Interviewer: How does an antibody grip a patch where greasy leucines and prolines lie among charged arginines, glutamates and aspartates? That is the problem posed by this sulfhydryl oxidase from Dinophyceae.

The target sequence is: MGAGGLLRWGSGHGDGARPRPPDRVDIGRAAWRYVHSMAAHYPKQPTACDKEDALLWLRAFVQLYPCGLCSREFVEVCSDLPPRLGSRGEYAMWWCEAHNRVRDDLSQPLYRCEMPKLLASGRAGGVIEA

The starting antibody Fv, with its heavy and light chains, is: VH: QVQLQQSAAELARPGASVKMSCKASGYTLSSRIIHWIKQRPGQGLEWIGYIYLEYASSEYNQKFRDKTTLTADKSSSTAYMQLSSLTSEDSAVYYCARKSKGNPGVQYWGQGTLVTVSA VL: QAVVTQESALTTSPGETVTLTCRSSTGAVDNVHLINWVQEKPDHLFTGLIGGTDDRYPGVPARFSGSLIGDKAALTITGAQTEDEAIYFCALLSLFIWVFGGGTKLTVL

Designer: It has to cover the nonpolar surface while finding partners for the polar groups it takes out of water. The structures and binding effects here are all predictions, not measurements, and may be mistaken. Numbering runs sequentially along each chain and follows no antibody scheme.

At the start, the heavy chain mainly meets the target loop from L81 to L85, while heavy K99 forms a salt bridge with target D80. The light chain lies against the helices carrying target L55, R59 and R72.

Interviewer: The first candidate is heavy Y52I/Y55W, in CDR-H2. What happens?

Designer: The pair is predicted to diminish binding. Heavy Y52 lies against target L81, P82 and R84 and hydrogen-bonds to the P82 backbone, whereas isoleucine keeps only the L81 contact. Heavy Y55 rests on target R84 and hydrogen-bonds to E97, while tryptophan merely touches E97. The pose also shifts. Losing those interactions may be the cost, though neither mutation is isolated. The starting design remains the current lead.

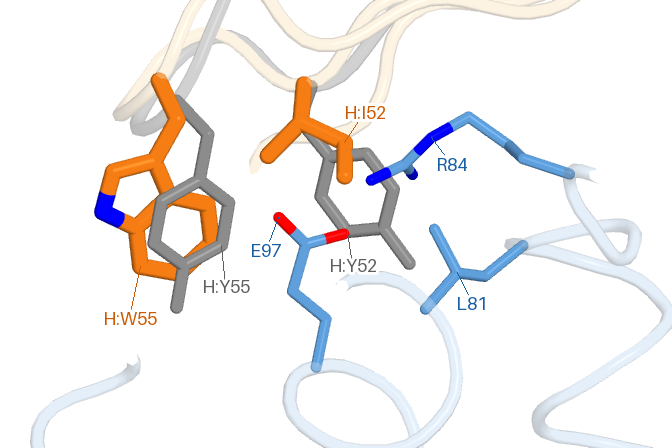
Heavy Y52I/Y55W near target L81, R84 and E97, with the old binder laid onto the new pose, old side chains gray, new ones orange and target residues blue. In every panel, a dashed line is a polar contact in that particular model; a bond that most other predictions lack is treated as absent in the text.

Interviewer: What about heavy Y50N/S57G, in the same loop?

Designer: Predicted binding is greatly diminished, and no reliable pose emerges. In the current lead, heavy Y50 covers target P82 and hydrogen-bonds to the P83 backbone, while heavy S57 grazes target R84 and E90. Asparagine may be too short to replace the tyrosine, and glycine may loosen the loop, but there are no new contacts to check either idea against.

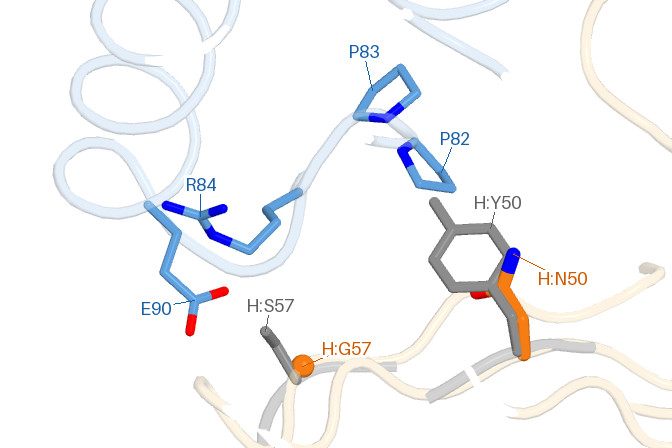
Heavy Y50N/S57G laid onto the earlier design's pose, beside target P82, P83, R84 and E90.

Interviewer: And heavy S57D alone?

Designer: That is predicted to diminish binding. Serine brushes target R84 and E90, and aspartate brushes R84 and G86. Such faint contacts explain little, although a negative charge near target E90 could be unwelcome.

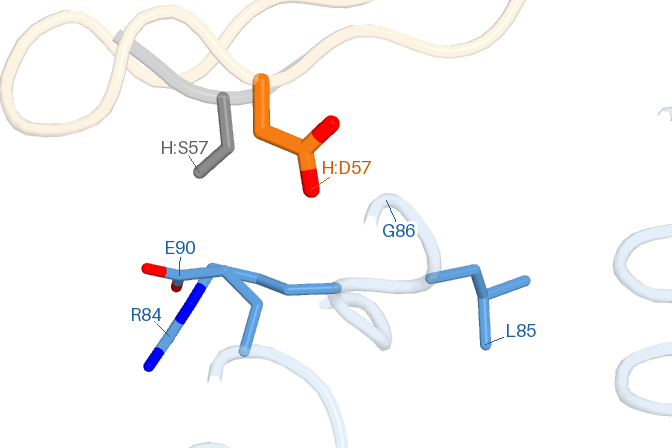
Heavy S57D with target R84, L85, G86 and E90.

Interviewer: How does heavy R32Y/Y52D fare, spanning CDR-H1 and CDR-H2?

Designer: Binding is predicted to stay about the same, so the current lead stands. Heavy position 32 has no lasting target contact with either side chain. Aspartate at heavy 52 trades the tyrosine's broad contact for a glancing touch on target P82, and heavy Y50 loses its bond to the target P83 backbone. The contacts don't explain why these losses are tolerated.

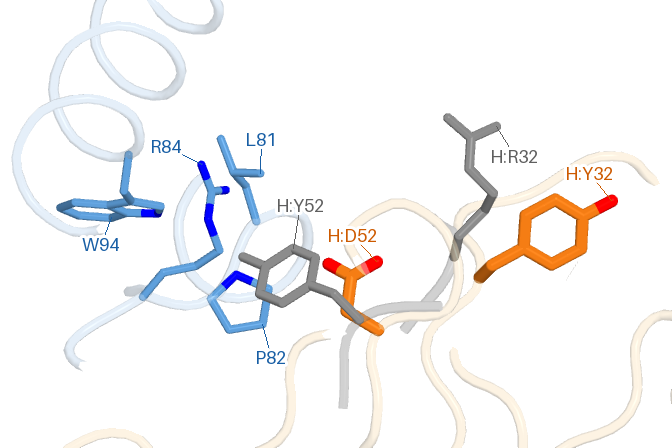
Heavy R32Y/Y52D with target L81, P82, R84 and W94.

Interviewer: On the light chain, what does N31W/F96M do in CDR-L1 and CDR-L3?

Designer: It diminishes predicted binding. Light N31 bonds through its backbone to target R72, whereas tryptophan simply leans against that arginine. Light F96 nestles among target L55, L58, R59, C78 and P83, while methionine meets L55, P82 and P83. Target R72 also exchanges light T53 for light G52 and D54 as partners. A flexible methionine may fill the patch less well than a ring, but the tryptophan could equally be responsible.

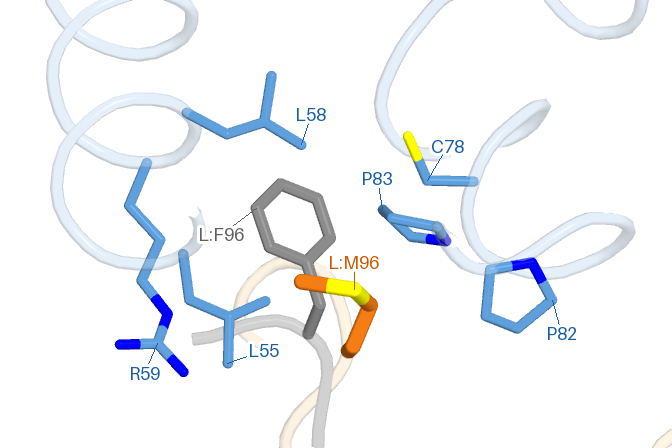
Light F96M among target L55, L58, R59, C78, P82 and P83.

Interviewer: Suppose heavy Y52D/S100D/G102S is combined with light D55R.

Designer: The prediction is essentially unchanged binding, and the set is not kept. Light R55, in CDR-L2, forms a salt bridge with target E76, where aspartate had no steady contact. None of the mutated heavy residues, in CDR-H2 or CDR-H3, holds the target. The pose shifts, and heavy I33, Y50 and Y55 each lose an interaction with the target loop. Gains and losses may cancel.

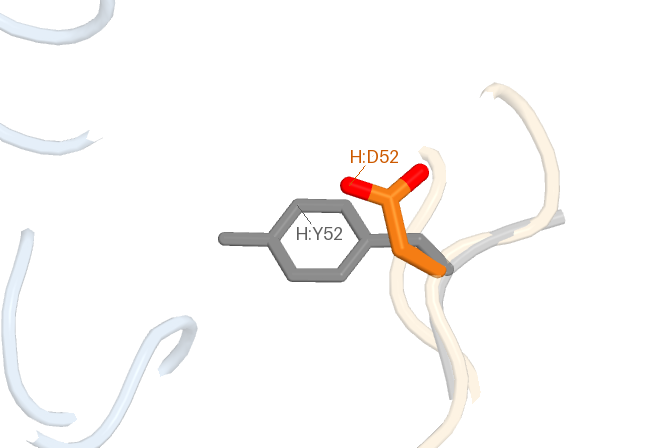
Heavy Y52D, with the old binder laid onto the new pose and no target residue close enough to draw.

Interviewer: What comes of light F96Y by itself?

Designer: It is predicted to leave binding much as it is. Tyrosine keeps target L55 and P83 and adds P82, giving up L58, R59 and C78. Its neighbours appear to compensate: light L95 reaches target L58, light S94 hydrogen-bonds to target R59, and light L93 meets target S79. The current lead keeps its phenylalanine.

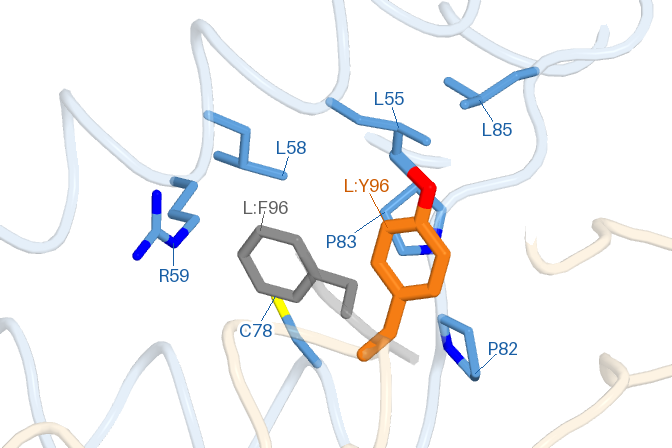
Light F96Y with target L55, L58, R59, C78, P82, P83 and L85.

Interviewer: And the candidate with heavy Y55G/P104L?

Designer: Those mutations are predicted to diminish binding. Heavy P104, in CDR-H3, only skims target S79, and leucine there gains contact with target E76. But glycine at heavy 55 gives up both the ring against target R84 and the hydrogen bond to E97, and heavy Y50 loses its bond to the target backbone. Those losses plausibly outweigh the gain.

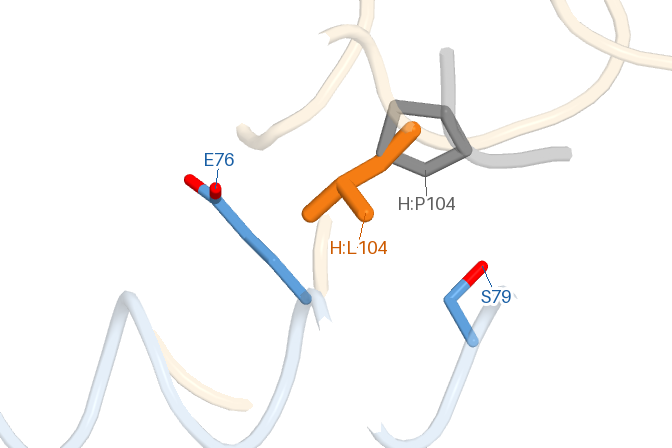
Heavy P104L beside target E76 and S79.

Interviewer: Next is heavy Y55H/E59T with light G52R/F96Q. What is the result?

Designer: Binding is predicted to diminish sharply, with no dependable pose. In the current lead, heavy Y55 engages target R84 and E97, heavy E59 touches target L85, and light F96 fills the patch around target L55. Glutamine would make that last contact polar, and arginine at light 52 would put a positive charge near target R72. Any of these changes could contribute.

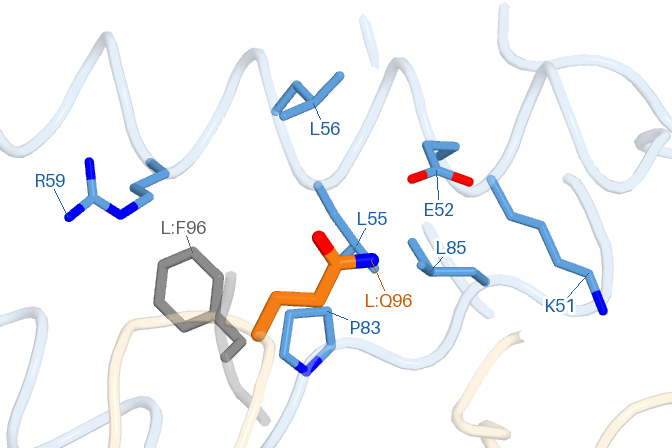
Light F96Q laid onto the earlier design's pose, near target K51, L55, R59, P83 and L85.

Interviewer: What about heavy I33V, in CDR-H1?

Designer: This one is predicted to boost binding, and it becomes the current lead. Both isoleucine and valine sit against target P82. Valine is one carbon smaller and may fit more comfortably beside the rigid proline, though the contacts themselves show no difference.

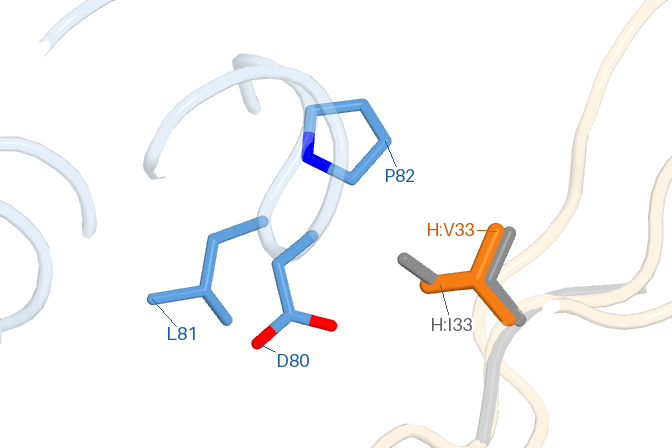
Heavy I33V beside target D80, L81 and P82.

Interviewer: With that valine carried forward, what does light I97L do?

Designer: Predicted binding holds about level. Neither isomer at this CDR-L3 position makes sustained contact with the target, so the exchange probably has little to act on. The isoleucine stays.

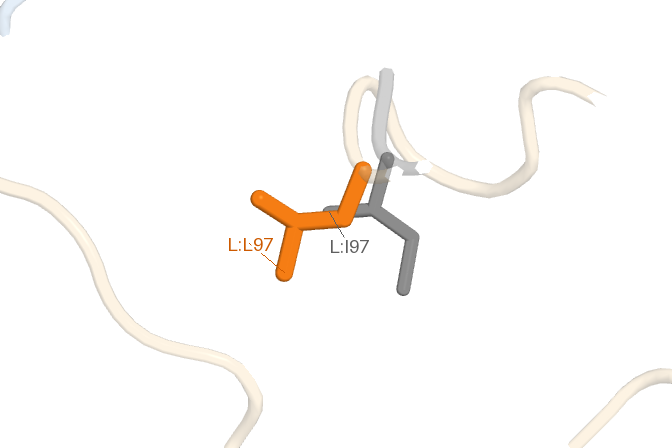
Light I97L, with no target residue near enough to be drawn.

Interviewer: How about heavy R32F together with light V32T/D55R/F96Y?

Designer: The combination is predicted to boost binding, and all of it passes into the current lead. Light V32, in CDR-L1, only grazes the target, whereas the similarly shaped threonine has a hydroxyl and hydrogen-bonds to target Q63. Light R55 again pairs with target E76, though it sits near the like charge of target R72. At light 96, the ring moves from target L58, R59 and C78 to L55, P82 and P83. Heavy 32 still makes no steady contact.

The threonine is a tempting explanation, since light F96Y alone and the earlier set containing light D55R are both neutral. But the background differs, and no candidate isolates it.

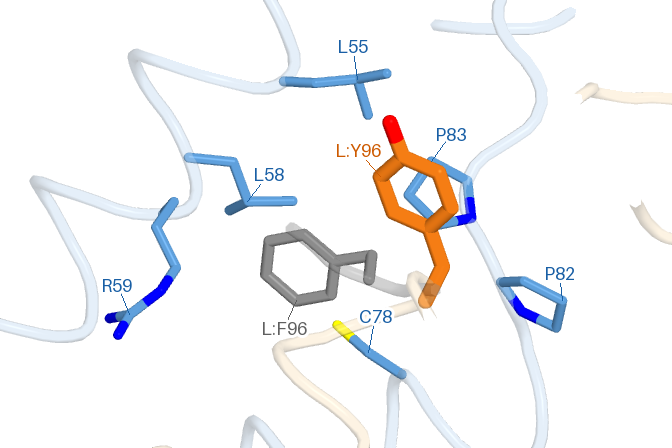
Light F96Y among target L55, L58, R59, C78, P82 and P83.

Interviewer: What follows from heavy Y50K/K99R?

Designer: It is predicted to diminish binding greatly, and the antibody adopts a different pose. In the current lead, heavy Y50 holds target P82 and P83, while heavy K99, in CDR-H3, pairs with target D80. The new lysine at heavy 50 takes over target S79 and D80. Heavy R99 ends up bridging to target D105, close to the positive charge of target R101. New salt bridges apparently cannot make up for the lost arrangement.

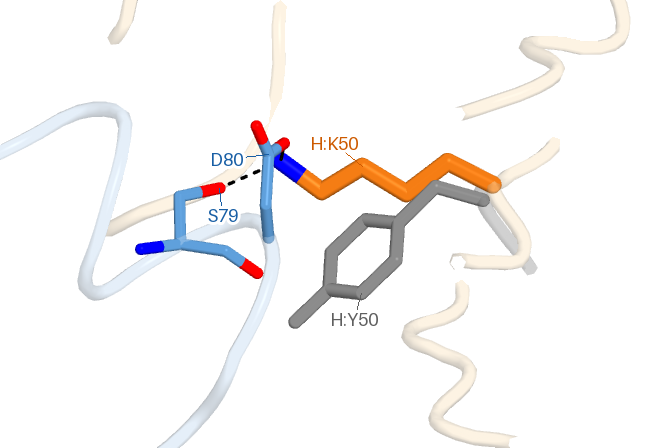
Heavy Y50K near target S79 and D80, with the old binder laid onto the new pose.

Interviewer: And heavy S57N?

Designer: Asparagine there is predicted to diminish binding. In the current lead, heavy S57 lies against target R84 and hydrogen-bonds to E90. Asparagine keeps the R84 contact but loses the bond, and light L95 loses touch with target V75. Taken with the aspartate result, this suggests that a small hydroxyl suits the spot better than a larger polar group.

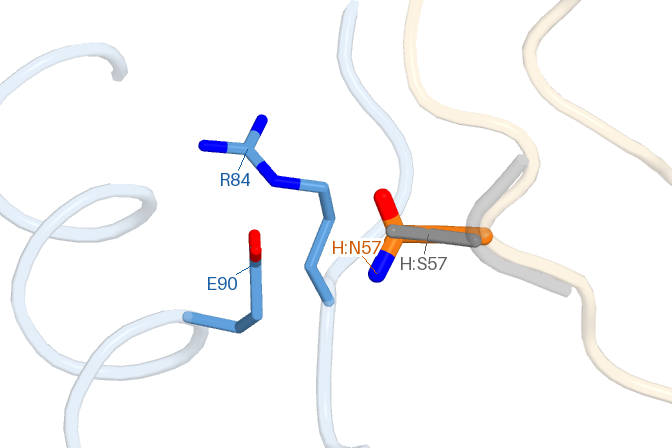
Heavy S57N beside target R84 and E90.

Interviewer: What does light V29F/D30A do in CDR-L1?

Designer: It boosts predicted binding and gives a new current lead. Light 29 has no stable target contact before or after, and light 30 only brushes target Q63 either way. The differences lie nearby. Light N31 gains a hydrogen bond to the target G68 backbone, light T32 shifts its packing from target Q63 to V75, and light R55 no longer crowds target R72. The mutations may act indirectly by resettling the loop.

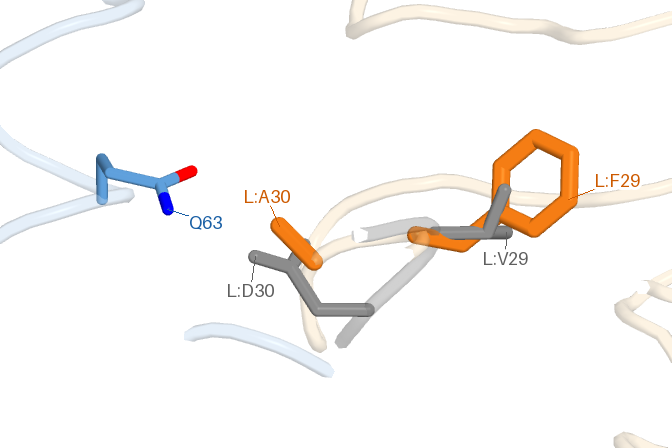
Light V29F/D30A near target Q63.

Interviewer: Which design is best overall?

Designer: That last candidate, carrying heavy R32F/I33V and light V29F/D30A/V32T/D55R/F96Y. Together these mutations are predicted to boost binding greatly over the start, with a confidently modelled interface.

Its sequence is: VH: QVQLQQSAAELARPGASVKMSCKASGYTLSSFVIHWIKQRPGQGLEWIGYIYLEYASSEYNQKFRDKTTLTADKSSSTAYMQLSSLTSEDSAVYYCARKSKGNPGVQYWGQGTLVTVSA VL: QAVVTQESALTTSPGETVTLTCRSSTGAFANTHLINWVQEKPDHLFTGLIGGTDRRYPGVPARFSGSLIGDKAALTITGAQTEDEAIYFCALLSLYIWVFGGGTKLTVL

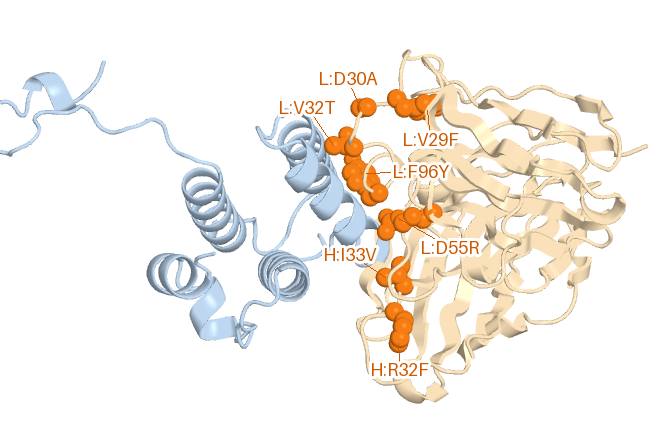
The whole final complex, with the target pale blue, the binder pale orange and side chains that differ from the start as orange spheres.

Interviewer: So what does this target want from a binder?

Designer: Along the target loop, the predictions favor a compact valine at heavy 33 against P82, and tyrosine at heavy 50 to cover that proline and bond to the P83 backbone. They favor tyrosine at heavy 55 and serine at heavy 57, which flank target R84 and bond to E97 and E90 respectively, with lysine at heavy 99 for target D80. Heavy Y52 makes broad contact, yet both candidates with aspartate there hold level.

On the helices, the favored design has leucines at light 34 and 95, an aromatic ring at light 96 against target L55, a hydroxyl at light 32 for target Q63, and a positive charge at light 55 for target E76. Light-chain backbone groups and light T53 supply hydrogen bonds to target R72.

The predictions argue against aspartate or asparagine at heavy 57. They also discourage replacing heavy Y50, Y55 or K99, or removing the ring at light 96, though those warnings rest on combined mutations. A new contact or salt bridge is a poor reason to give up the existing hold on the target loop.